Editing a minibinder against bacterial hypoxanthine phosphoribosyltransferase

Target sequence: MKNDIERVFFTEEEIEAKVKELGEQISKDFEGKDPLFVGVLKGCFVFMSDLMRHVTIPCSVDFMAVSSYKGTTSTGAVSIQKDLSQNIEGRHVVMVEDILDSGVTLSYLQNYLSARKPASITIATLMDKPSRRKAPVYAKYSCFEVPDAFVVGYGLDYNELYRNLPYIGVLKPEIYSD

Starting binder sequence: GKKLSEKELEKLLQELKDKLKKKSDLSDKDLDKIKKEAKKQVKEIQNDPNSKKYDKKFFIKYAALSMETLAQQ

The target is a bacterial hypoxanthine phosphoribosyltransferase, an enzyme of purine salvage. The 73-residue helical binder sits mainly against target residues D128 to S142, a stretch that is mostly loop. Here the target offers the rings of P130, P136 and Y138, charged side chains such as D128, R133 and K140, and backbone groups available for hydrogen bonding. All structures and outcomes below are computed predictions, untested by experiment.

Problem 1. Binder F58, in helix 4, rests against target R133, P136, V137 and Y138. What does F58→V do?

Solution. The mutant is predicted to bind more tightly and becomes the best design so far. V58 touches only target P130, while binder K61 and L65 gain contact with target R133. The smaller side chain may let the helix settle differently against the target.

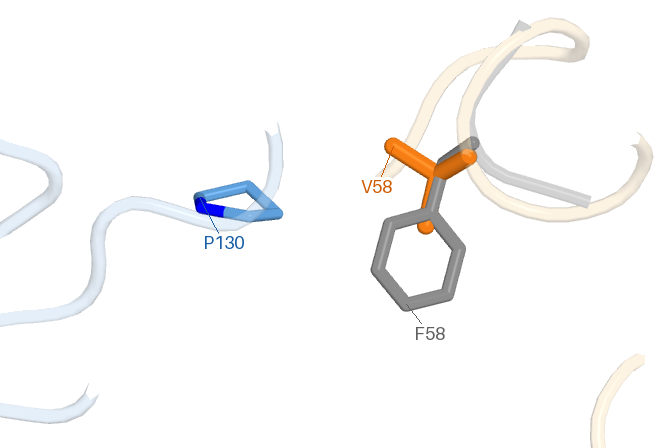
F58→V beside target P130, with the old side chain in gray, the new one in orange and the target in blue. These views use one predicted model apiece and draw its polar contacts as dashes; some don't hold up in repeat predictions, and the text doesn't count them.

Problem 2. Binder L65, in helix 4, lies along target R133, K134, A135 and P136. How does L65→E fare?

Solution. The calculation strongly disfavors it, so L65 stays. The mutant cannot be placed reliably on the target. Although R133 and K134 are positive, leucine probably covers nonpolar parts of this loop, where a carboxylate would be costly to bury.

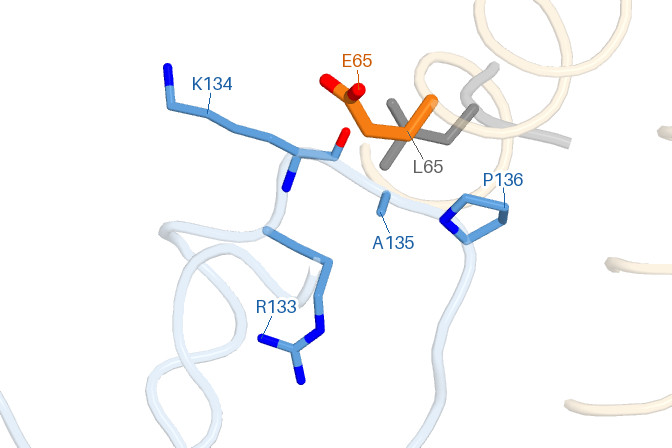
L65→E with target R133, K134, A135 and P136.

Problem 3. Binder D48, in a loop, touches target Y138 and K140, forming a hydrogen bond with the first and a salt bridge with the second. What follows from D48→R?

Solution. The edit is predicted to be very harmful and is dropped. No clear binding arrangement emerges. Reversing the charge likely turns attraction to target K140 into repulsion.

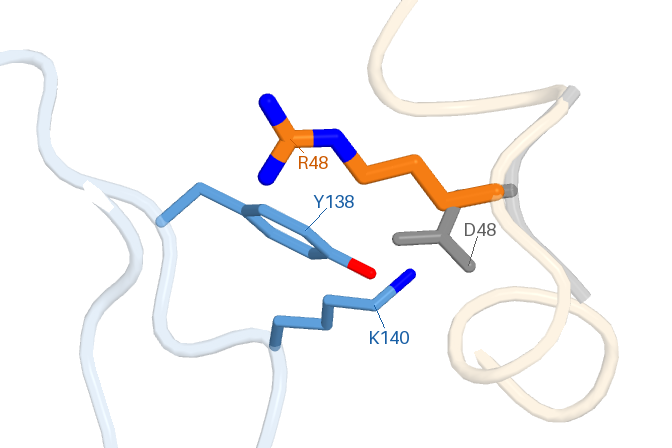
D48→R with target Y138 and K140.

Problem 4. Binder L65 covers the target loop from R133 to P136. What happens with the aromatic replacement L65→Y?

Solution. This mutant is predicted to bind much more weakly, and leucine is kept. Its placement is uncertain, but a long, rigid ring may fit poorly where leucine nestles against the loop.

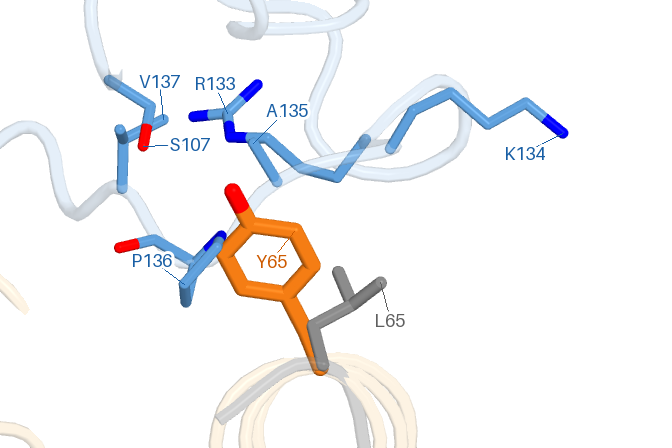
L65→Y with target S107 and R133 through V137.

Problem 5. Binder T69, in helix 4, touches target P136. What is the effect of T69→V, which exchanges a hydroxyl for a methyl group?

Solution. It is predicted to be highly deleterious and is discarded, with no dependable model of the complex. The hydroxyl may matter, since it bonds to target N111 in the starting design. That bond is absent from the best design so far, however, so the contacts do not explain the loss.

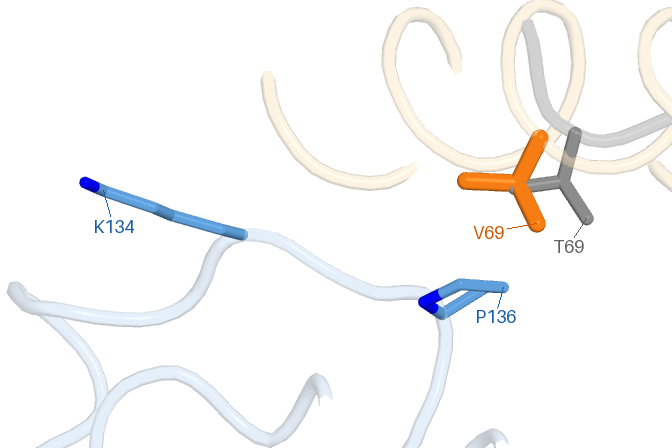
T69→V with target K134 and P136.

Problem 6. In binder helix 3, N50 hydrogen-bonds to the backbone of target K140, and S51 makes a backbone hydrogen bond with target Y138. Binder T69 touches target P136. How does N50→D/S51→A/T69→K fare?

Solution. The combination is strongly disfavored by the calculation and is not kept. The binder's position becomes uncertain. Aspartate lacks asparagine's hydrogen-bond donor, which could matter against the target backbone, but any of the edits may be responsible.

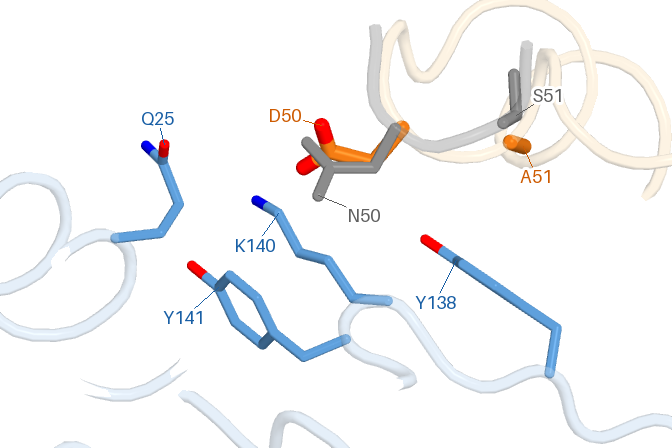
N50→D/S51→A with target Q25, Y138, K140 and Y141.

Problem 7. Binder K61, in helix 4, hydrogen-bonds to the backbone of target S131 and R133, while binder L65 covers target R133 to P136. What does K61→Q/L65→S do?

Solution. The pair is predicted to be very harmful, so both original residues stay. No trustworthy contacts can be read. Serine probably covers too little of the loop, and glutamine may not replace lysine's bonds, though the effects cannot be separated.

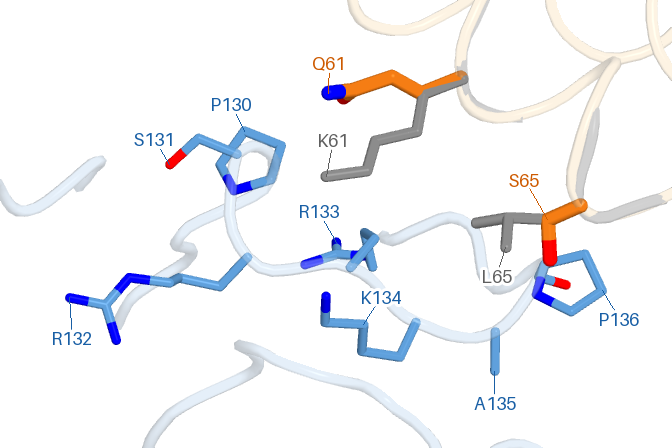
K61→Q/L65→S with target P130 through P136.

Problem 8. Binder K17, in helix 1, has no consistent contact with the target, and binder T69 touches target P136. What comes of K17→Y/T69→Y?

Solution. The calculation favors this mutant, and both edits are carried forward. Y69 lies against target A135 and P136 and hydrogen-bonds to the backbone of K134, whereas Y17 makes no lasting contact. A ring that covers proline while retaining a hydroxyl makes Y69 the likelier contributor, but neither edit is tested alone.

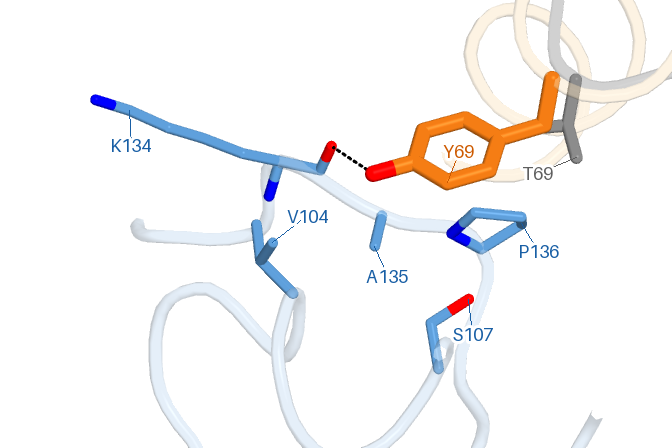
T69→Y with target V104, S107, K134, A135 and P136.

Problem 9. Binder I45, in helix 2, leans on target Y138. Binder N50 bonds to the target backbone at K140, and binder K61 does so at S131 and R133. How does I45→W/N50→D/K61→W compare with the best design so far?

Solution. It is predicted to bind far more weakly and is set aside. The complex has no well-defined arrangement. Two bulky tryptophans may crowd the interface, and backbone hydrogen bonds may be lost too.

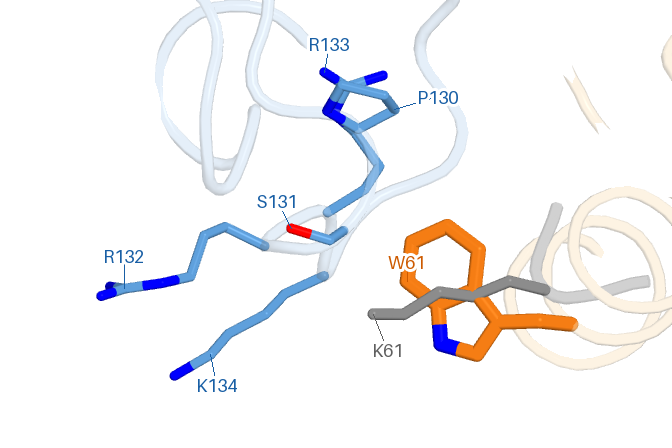
K61→W with target P130 through K134.

Problem 10. Binder N50 bonds to the backbone of target K140, binder L65 covers target R133 to P136, and its neighbor S66 only grazes P136. What is the result of N50→M/L65→D/S66→F?

Solution. Together the edits are predicted to be highly deleterious, and none is retained. The binder finds no convincing position. An acid at position 65 is a plausible cause, given L65→E, although the other edits may contribute.

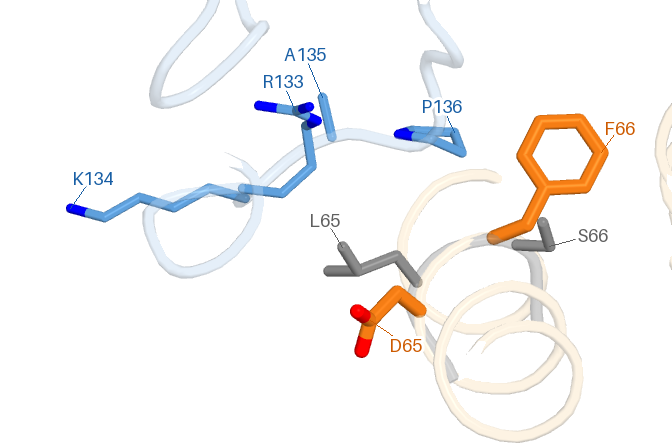
L65→D/S66→F with target R133 through P136.

Problem 11. In binder helix 4, V58 touches target P130, S66 brushes target P136, and Q72 has no regular partner on the target. What does V58→F/S66→A/Q72→N do?

Solution. The set is predicted to be beneficial and gives the new best design so far. F58 contacts target P130 and Y138, A66 settles on P136, and N72 makes no persistent contact. Binder Y69 loses its contacts with target K134 and A135. Added nonpolar packing may explain the gain. Since valine is favored over phenylalanine in the starting design, either the preference at 58 depends on its surroundings or the other edits outweigh a cost.

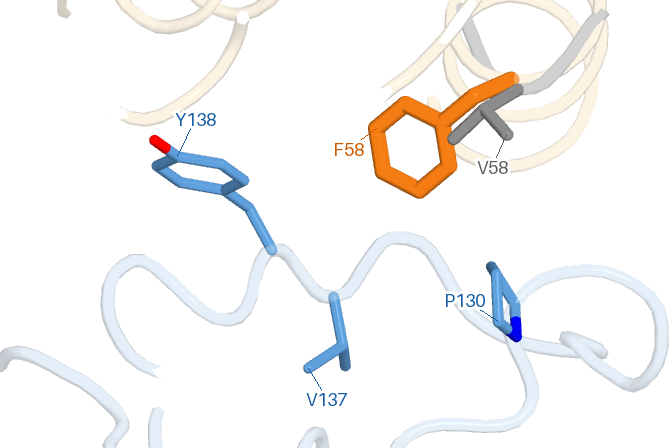
V58→F with target P130, V137 and Y138.

Problem 12. Binder F58 now sits against target P130 and Y138. How does F58→K fare?

Solution. The mutant is predicted to bind more weakly, so F58 stays. K58 still touches P130 and gains a salt bridge with target E145, but it loses Y138, and binder A66 loses target P136. The new charge pair apparently does not repay the lost packing.

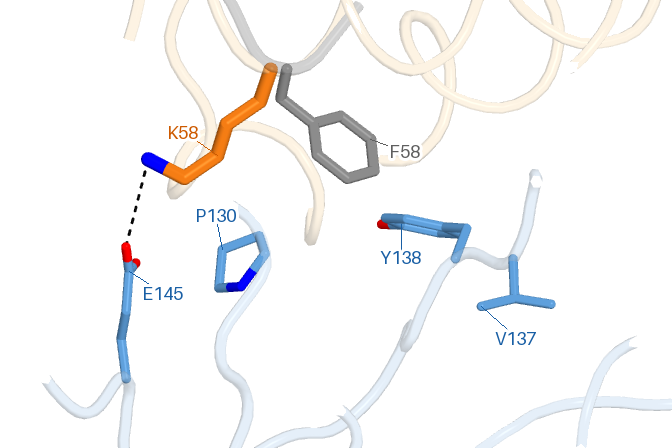
F58→K with target P130, V137, Y138 and E145.

Problem 13. Binder I45 touches target Y138. Binder Y54, in a loop, lies against target P130 and Y138 and hydrogen-bonds to D128 and the backbone of A139. What happens with I45→L/Y54→H?

Solution. The calculation heavily disfavors the pair, which is dropped. The bound geometry is unresolved. Histidine may be too short to reach tyrosine's partners, though leucine's different branching could also disturb packing.

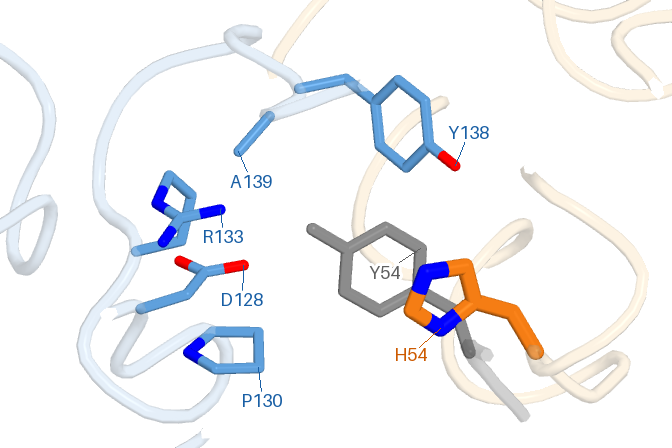
Y54→H with target D128, P130, R133, Y138 and A139.

Problem 14. Binder D48 bonds to target Y138 and K140, and binder L65 lines target R133 to P136. What is the effect of D48→A/L65→I?

Solution. This pair is predicted to be very harmful and is not adopted. No reliable interface is modelled. Alanine can make neither of aspartate's polar interactions, which might suffice to explain the result, so isoleucine's own effect remains unknown.

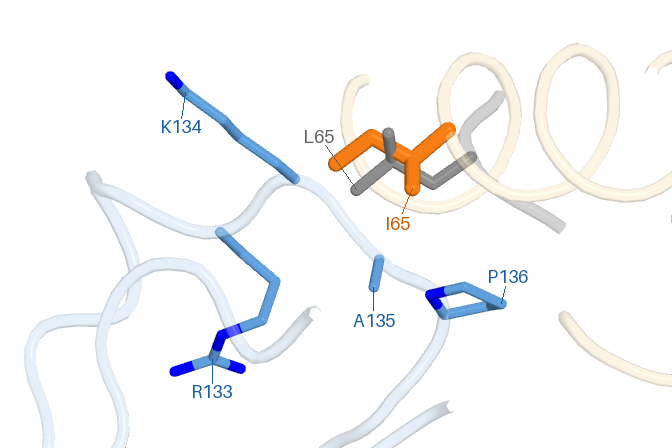
L65→I with target R133 through P136.

Problem 15. Binder D48 has a hydrogen bond to target Y138 and a salt bridge to K140. Binder K61 rests on target R133 and bonds to the backbone there and at S131. How does D48→E/K61→Q fare?

Solution. The mutant is predicted to bind much more weakly, so D48 and K61 remain. E48 keeps the salt bridge but loses the bond to Y138, and Q61 keeps only the bond to R133. Binder helix 3 also rearranges its contacts: N50 and K53 gain bonds to target S142, while K53 loses those to A139 and K140. Side-chain reach and geometry therefore seem to matter, though neither edit can be blamed alone.

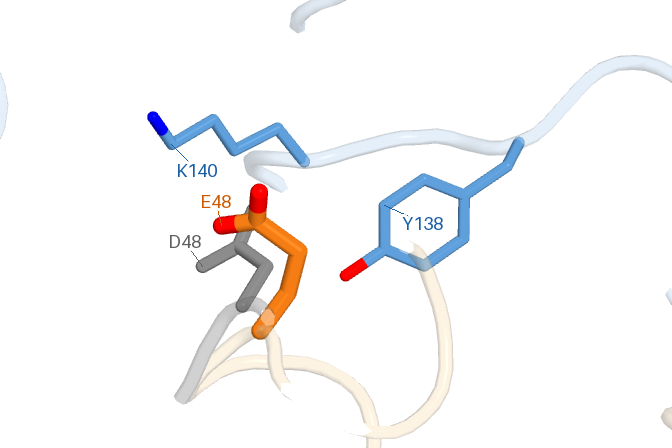
D48→E with target Y138 and K140.

Problem 16. Binder K53, in helix 3, bonds to target S142 and the backbone of A139 and K140. Binder K61 bonds to the target backbone at S131 and R133, and binder Y69 now bonds to target N111 while touching P136. What does K53→E/K61→Y/Y69→E do?

Solution. It is predicted to be severely deleterious and is rejected. The binder's placement is in doubt. Lysine can donate hydrogen bonds to backbone carbonyls, so replacing both lysines plausibly loosens two parts of the interface, on top of losing the ring against P136.

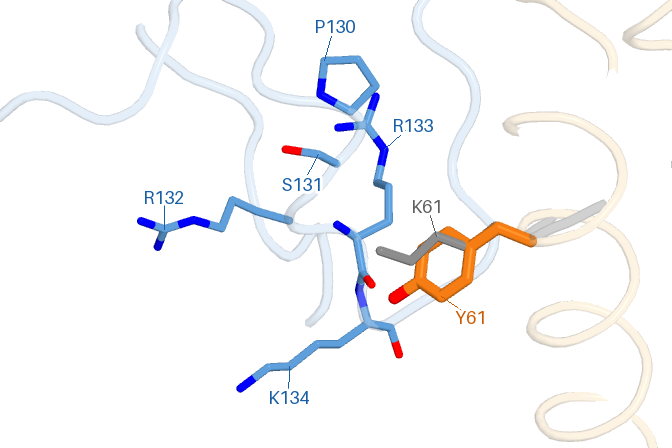
K61→Y with target P130 through K134.

Problem 17. Binder Y54 contacts target P130 and Y138 and bonds to D128 and the backbone of A139. What follows from Y54→W?

Solution. The calculation strongly disfavors the edit, and tyrosine stays. W54 touches target P130 and E145 but loses Y138 and both hydrogen bonds. Binder K53 also loses its bond to target A139, and binder A66 its contact with P136. An aromatic ring alone seems insufficient: tyrosine's size and hydroxyl probably suit this partly polar spot.

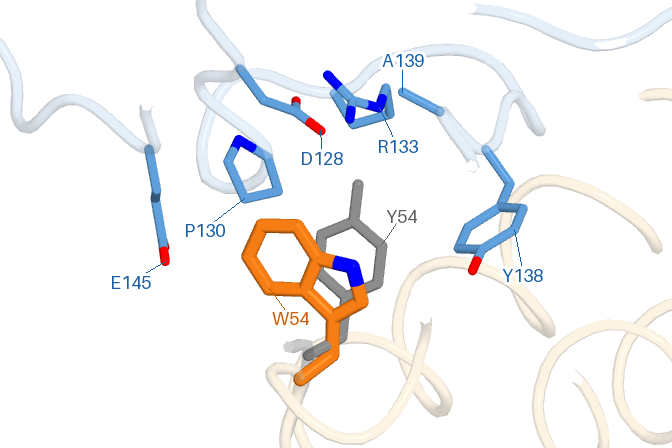
Y54→W with target D128, P130, Y138, A139 and E145.

The best design overall is the mutant from Problem 11, which is predicted to bind far more tightly than the start and has a confidently modelled interface. With position 58 back to phenylalanine, its net edits are K17→Y/S66→A/T69→Y/Q72→N.

Final binder sequence: GKKLSEKELEKLLQELYDKLKKKSDLSDKDLDKIKKEAKKQVKEIQNDPNSKKYDKKFFIKYAALAMEYLANQ

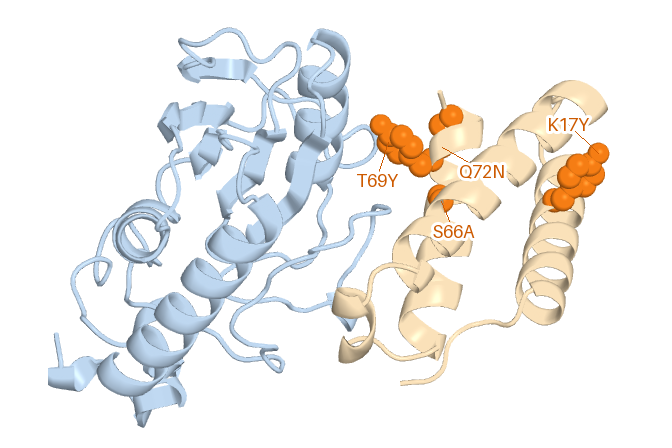
The final complex, with the target in pale blue, the binder in pale orange and side chains that differ from the start as orange spheres.

The predictions favor a binder that covers the target's P130, P136 and Y138 and surrounds that packing with well-placed hydrogen bonds. Around target Y138, they favor a short acid at binder position 48, which also pairs with target K140, and tyrosine at 54, which reaches target D128. Binder I45 and a nonpolar residue at 58 complete this patch. Around target P136, they favor binder L65, accompanied by Y62, a small A66 and Y69, although the last two are supported only by combined edits. Binder N50, K53 and K61 bond to the target backbone, and every mutant that changes one is disfavored, always alongside other edits.

The predictions argue against a positive charge at binder position 48, tryptophan at 54, lysine at 58, an acid or a bulky ring at 65, and valine at 69. They also discourage giving up close packing or hydrogen bonds merely because a salt bridge is gained or kept.